Scientist: How does the starting design, a 75-residue minibinder, sit on its target, a DUF4406 domain-containing protein from Mycobacteriaceae?

Starting design: SEEEKAIKELEKLFNKKLAKVLKGKSKKKKEKILAKFQKIGKKMIKDLSSEDFEEKIRSYKIFIRVLADMYLEKQ

Target: MAYVSTPITTGKLYYDWLQASGYKPDNSSDFQRDHAREVIEINKASARALVTMARKRLDKVVVDPTPLDVPDWTQADFHAFWTRLITDYVGTVVFNAGWEYSTGCCFEFAAALDAGAAVLDEKLSPLQPKVGLMLTRRAINRLRKQGHMVNGLLTAREAIEQAVATAASSQEHEV

This is the structural model for those sequences.
Amino acid sequence: MAYVSTPITTGKLYYDWLQASGYKPDNSSDFQRDHAREVIEINKASARALVTMARKRLDKVVVDPTPLDVPDWTQADFHAFWTRLITDYVGTVVFNAGWEYSTGCCFEFAAALDAGAAVLDEKLSPLQPKVGLMLTRRAINRLRKQGHMVNGLLTAREAIEQAVATAASSQEHEV
Amino acid sequence: SEEEKAIKELEKLFNKKLAKVLKGKSKKKKEKILAKFQKIGKKMIKDLSSEDFEEKIRSYKIFIRVLADMYLEKQ
């Protein structure tokens, strides 16, 4: 089975939109409406397109995260659910463009490496562990320069660093 | 129909896993867990009317297993 890890509420599009619009995140109905239209709906459409392509090209069942909407769940509940799916049930994880800007996707990347899953990019090509780590570091540096808090991404990066070190050791013995 | 059989099979798995999750819980906890599972089950059934029915059935069987495992390990 495969799973698509994809930004929904954040990701690269979110931060690009904040920079272009001048918005400061808040709980106003104007912000929530514009966030849904300019980020969430676009990210969901991108995710569905990637799921469609993956279902067509992979000889696997592909889990689409976008239909699962549980109003009573916290972010921690969703994180626990997807992490367990990756750890115990899927053998392949596909990461959509801009995933490295999403704390949830970065934790899922570390979990996929720790589980020994095949990790693919948005073109369904192998995403090497060191490349994923580089992308995460670059995203953190960019967001810091833009004045964003990156505490969640920093914690996820530490998990990715450990997972990459393990994967690199395995590759050195592959002959 | 084969679709009705697949939905009944999914519901049977859902109810089996839900019964395991509820075992040994207080009445108050059972009511909260049951309400959450019923909301999830209704959304799954509604989504099955769209395209990719067979892929969705297989995916939702895994969702049910993951969901149950998550609740059982919290104990």

Colleague: The complexes are computed models, so every structure and outcome is a prediction rather than a measurement. The binder's third helix lays I62, F63, V66, L67 and M70 across a largely hydrophobic target patch that includes W73, F81, L85 and Y89. Salt bridges flank it: binder D52 and E55 pair with target R55, binder E73 with target R84, and binder K74 with target D77. The binder's second helix follows the target loop around D69 to D72.

Scientist: The first step is K36->Q, in the second helix, where the lysine grazes target D72 and W73. Does it disrupt association?

Colleague: No, predicted association is strongly promoted, and this becomes the current lead. The pose shifts, Q36 rests against target V70, and binder F63 reaches target L85. A shorter, neutral side chain may suit the loop better, though contacts change elsewhere too.

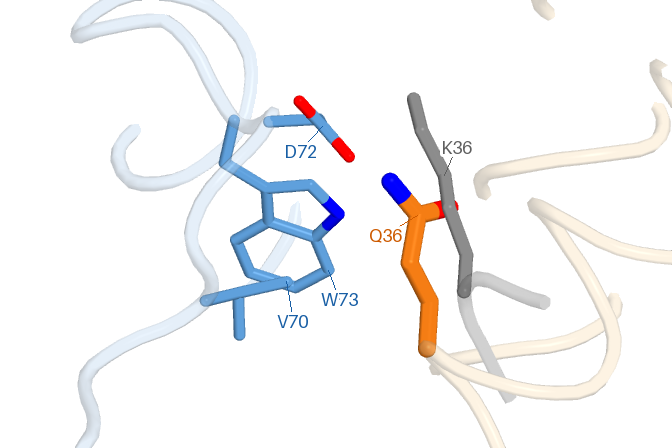
K36->Q near target V70, D72 and W73, with the old side chain gray, the new one orange and target residues blue. The close-ups each come from a single predicted structure, whose polar contacts are dashed; some don't hold up in repeat predictions, and the text doesn't count them.

Scientist: Next are E55->L and E73->L, in the third helix. E55 now touches target V61, and E73 pairs with target R84. Is binding preserved, improved or reduced?

Colleague: Greatly reduced, in the prediction. No reliable pose emerges. Losing the salt bridge is a plausible cause, but the two swaps can't be separated.

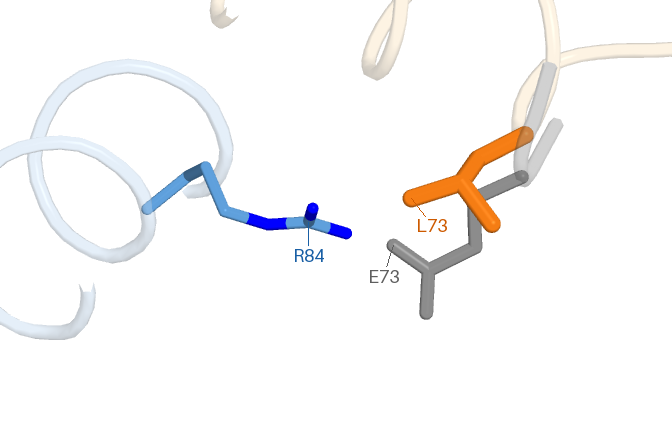
E73->L beside target R84.

Scientist: What's the verdict on M44->F, where the second-helix methionine meets target F81?

Colleague: Unfavorable: much weaker predicted binding. The phenylalanine finds no stable partner, and binder K43 loses target P67. Perhaps the rigid ring fits these particular surroundings less well than flexible methionine.

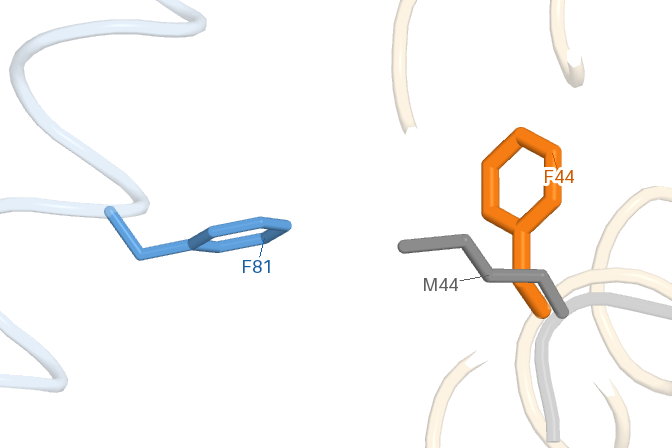
M44->F with target F81.

Scientist: Is K74->Y a help, a hindrance or neither? The lysine, at the end of the third helix, bridges to target D77.

Colleague: A major hindrance to modelled binding. The binder has no convincing placement, probably because tyrosine cannot supply the positive charge that complements the aspartate.

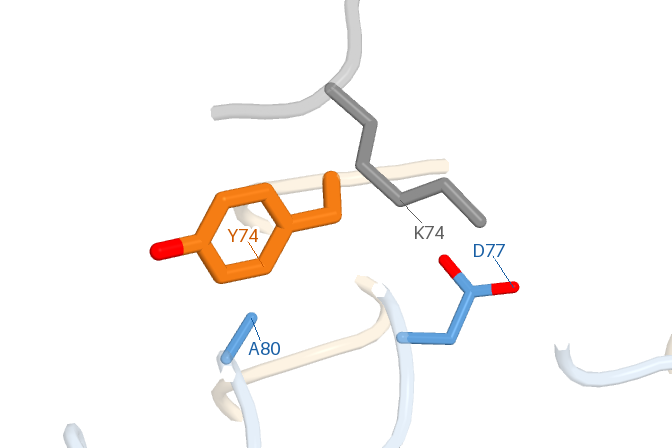
K74->Y with target D77 and A80.

Scientist: Binder I40, in the second helix, nestles against target L68, V70 and W73. Does I40->W disrupt association?

Colleague: Yes, severely, the prediction says. The pose moves, and tryptophan only skims target L68, D69 and V70. It is likely too bulky to tuck against this loop.

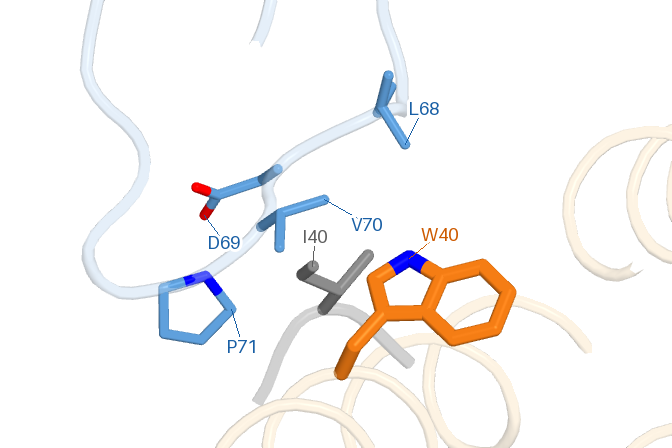
I40->W near target L68, D69, V70 and P71, with the old binder laid onto the new pose.

Scientist: Earlier in that helix, K32 leans on target D72. How does binding fare after K32->L?

Colleague: It's predicted to be preserved, and the current lead stays. Leucine touches the same aspartate, suggesting that the lysine's charge adds little here.

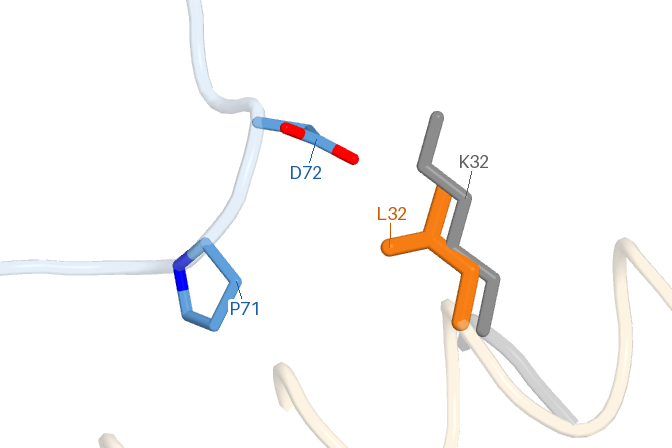
K32->L beside target P71 and D72.

Scientist: What's the verdict on F63->Q? That third-helix ring contacts target V63 and L85.

Colleague: Favorable: much stronger predicted binding, so the swap joins Q36 in the current lead. Glutamine lies against target F81, and binder D52 and E55 engage target R55, while some second-helix contacts disappear. A polar residue is surprising on this patch, but a slimmer side chain may let the helix settle better.

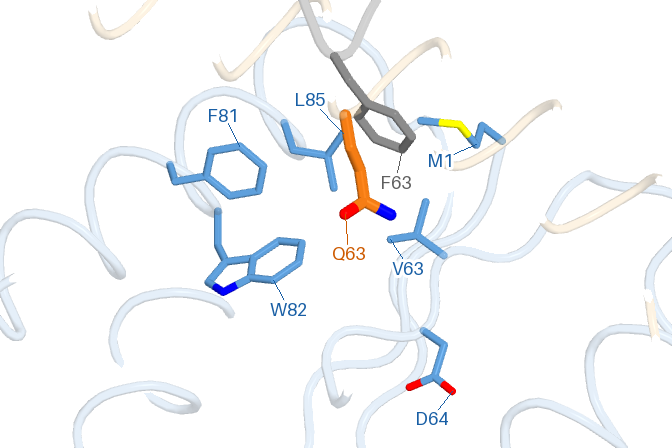
F63->Q among target M1, V63, D64, F81, W82 and L85.

Scientist: Could you give me your verdict on D47->S with L67->F? D47, in the second helix, brushes target P67, while L67, in the third, sits against target W73 and F81.

Colleague: A large hindrance, as computed. Serine holds no lasting contact, and phenylalanine keeps both aromatic partners while adding target V70. Binder D52 packs less against target R55. The contacts don't clearly explain so large a drop, and neither swap can be blamed alone.

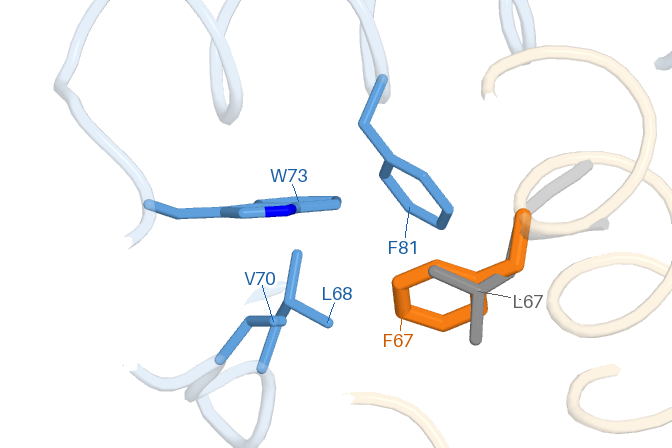
L67->F with target L68, V70, W73 and F81.

Scientist: Do I40->L and R58->E together disrupt association? I40 now touches target V70, and R58, in the third helix, touches target V61.

Colleague: No, predicted association is essentially unaffected, and neither is kept. Leucine meets target L68 instead, and glutamate still lies against target V61. That contact probably relies on the side chain's carbons more than its charge.

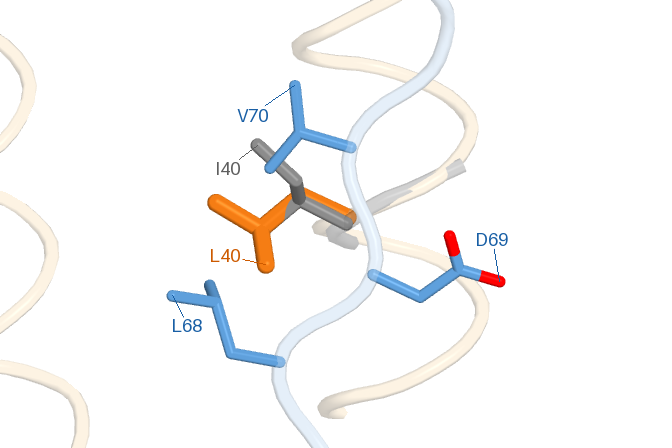
I40->L beside target L68, D69 and V70.

Scientist: Binder S59, in the third helix, just reaches the target strand from V61 to V63. Is binding preserved, improved or reduced following S59->A?

Colleague: Preserved in the model, so the current lead stands. Alanine is equally peripheral, though binder K39 gains packing with target D69, and binder K56 with target R55. The hydroxyl seems dispensable.

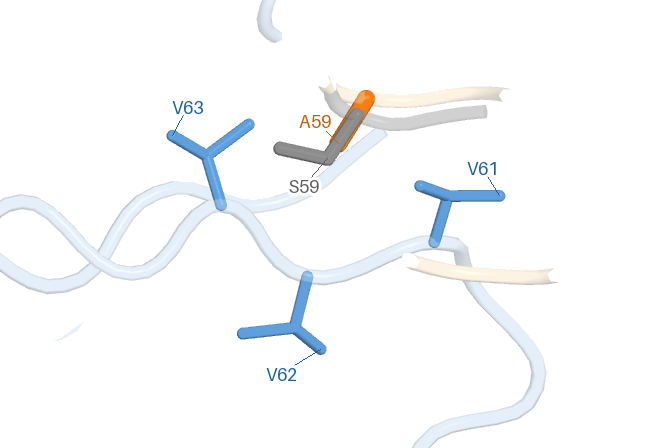
S59->A alongside target V61, V62 and V63.

Scientist: What's the verdict on E73->Y, replacing the glutamate paired with target R84?

Colleague: Unfavorable: binding is expected to be far weaker. Tyrosine hardly reaches the arginine. Together with the earlier step that put leucine here, this suggests the negative charge matters.

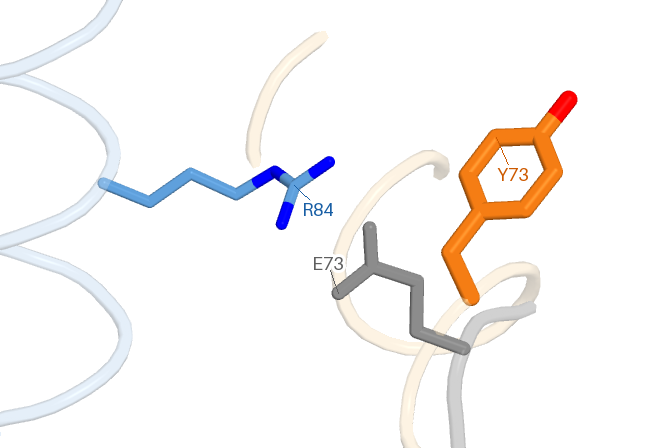
E73->Y beside target R84.

Scientist: Now K39->H with I62->V. K39, in the second helix, bridges to target D69 and touches P71, while I62, in the third, meets target M1 and Y89. Help, hindrance or neither?

Colleague: A help to predicted binding, and both enter the current lead. Histidine hydrogen-bonds to the side chain and backbone of target D69 and still touches P71. Valine keeps isoleucine's partners. The hydrogen bonds may explain the gain, but the credit belongs to the pair.

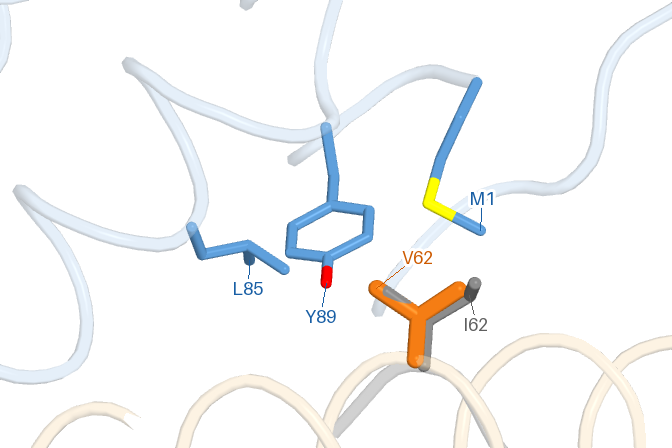
I62->V with target M1, L85 and Y89.

Scientist: Binder V66, in the third helix, sits among target F81, R84, L85 and Y89. Does V66->L disrupt association?

Colleague: No, modelled association is about the same, and valine stays. Leucine keeps those partners, but binder M70 trades target W73 and D77 for A80, and binder H39 loses its bond to the target backbone. The extra bulk seems to rearrange contacts without net benefit.

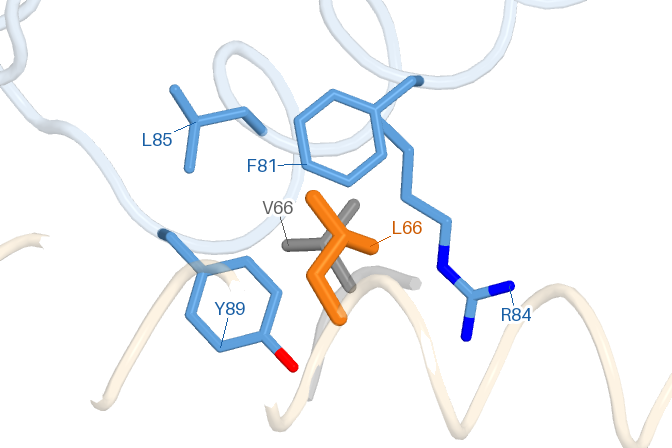
V66->L among target F81, R84, L85 and Y89.

Scientist: The binder's terminal Q75 has no persistent contact with the target. What happens to binding after Q75->N?

Colleague: It's preserved, by prediction, leaving the current lead unchanged. Asparagine finds no partner either, so this position probably lies outside the interface.

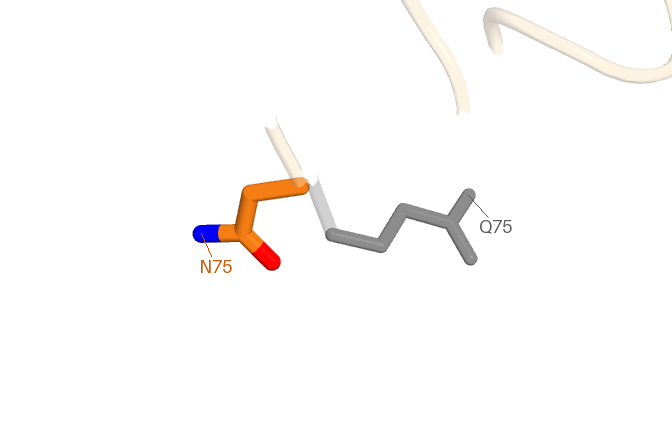
Q75->N, with no target residue near enough to draw.

Scientist: What's the verdict on combining S59->A and V66->L? The serine skims target M1 and V61 to V63, and the valine contacts target F81, R84, L85 and Y89.

Colleague: Indifferent: no real change in predicted binding, so neither is adopted. Alanine grazes the strand, leucine keeps valine's partners, and binder M70 and H39 change as they did with V66->L alone. Binder K56 also approaches the like-charged target R55. The swaps apparently offer nothing extra together.

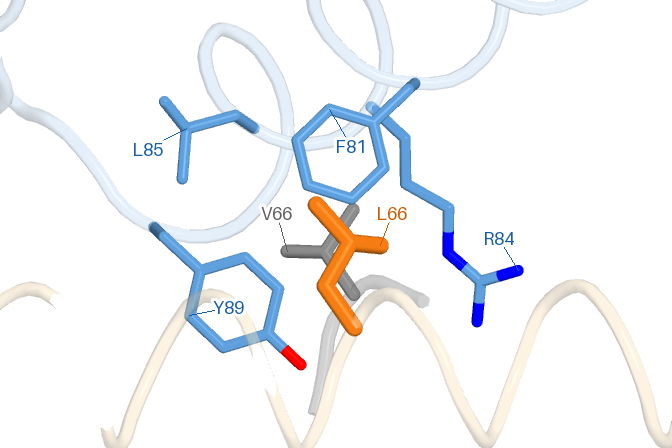
V66->L, made alongside S59->A, with target F81, R84, L85 and Y89.

Scientist: And M44->F on the current lead, where the methionine no longer holds a target contact: help, hindrance or neither?

Colleague: Neither, really, in the prediction, and methionine stays. Binder F44 and I40 reach target L68, and binder D47 meets target P67, while binder H39 loses its backbone bond to target D69. This swap was very costly earlier, so the intervening changes may have made room for the ring.

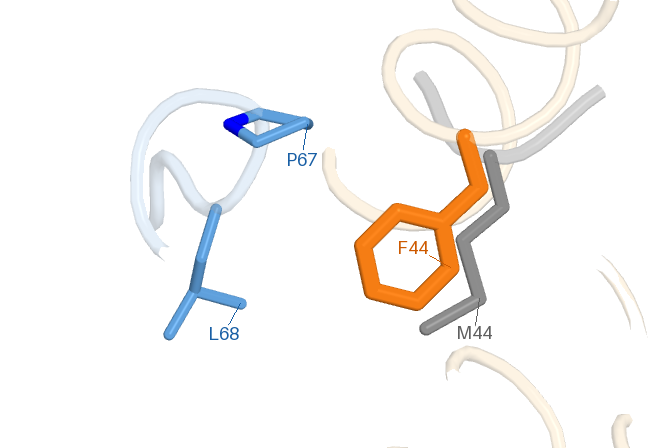
M44->F beside target P67 and L68.

Scientist: Which design comes out best overall?

Colleague: The one carrying K36->Q, K39->H, I62->V and F63->Q. Its interface is confidently modelled, and it is predicted to bind far better than the start.

Final design: SEEEKAIKELEKLFNKKLAKVLKGKSKKKKEKILAQFQHIGKKMIKDLSSEDFEEKIRSYKVQIRVLADMYLEKQ

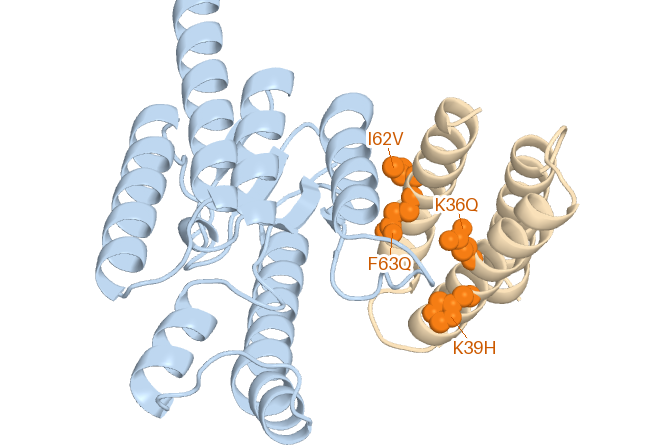
The whole final complex, with the target pale blue, the binder pale orange and side chains that differ from the start as orange spheres.

Scientist: So what does this target want from a binder?

Colleague: The predictions favor a helix with moderately sized hydrophobic side chains at binder positions 62, 66, 67 and 70, covering target M1, W73, F81, L85 and Y89, with binder Y71 hydrogen-bonding to target W73. Valine or leucine serves at 66, while at 63 glutamine is much preferred to phenylalanine.

Around that patch, they favor complementary charges: acids at binder 52 and 55 for target R55, an acid at 73 for target R84, and a base at 74 for target D77. Single swaps support 73 and 74 most directly. Along the target loop from D69 to P71, they favor hydrogen-bonding side chains, Q36 and H39 on the binder, though the histidine was only tried together with I62->V. Binder position 40 suits isoleucine or leucine.

They argue against trading the charges at binder 73 and 74 for hydrophobic or aromatic groups, putting tryptophan at 40, or combining D47->S with L67->F. Binder positions 32, 58, 59 and 75 tolerate the swaps tried, while phenylalanine at 44 is harmful or neutral depending on the rest of the design.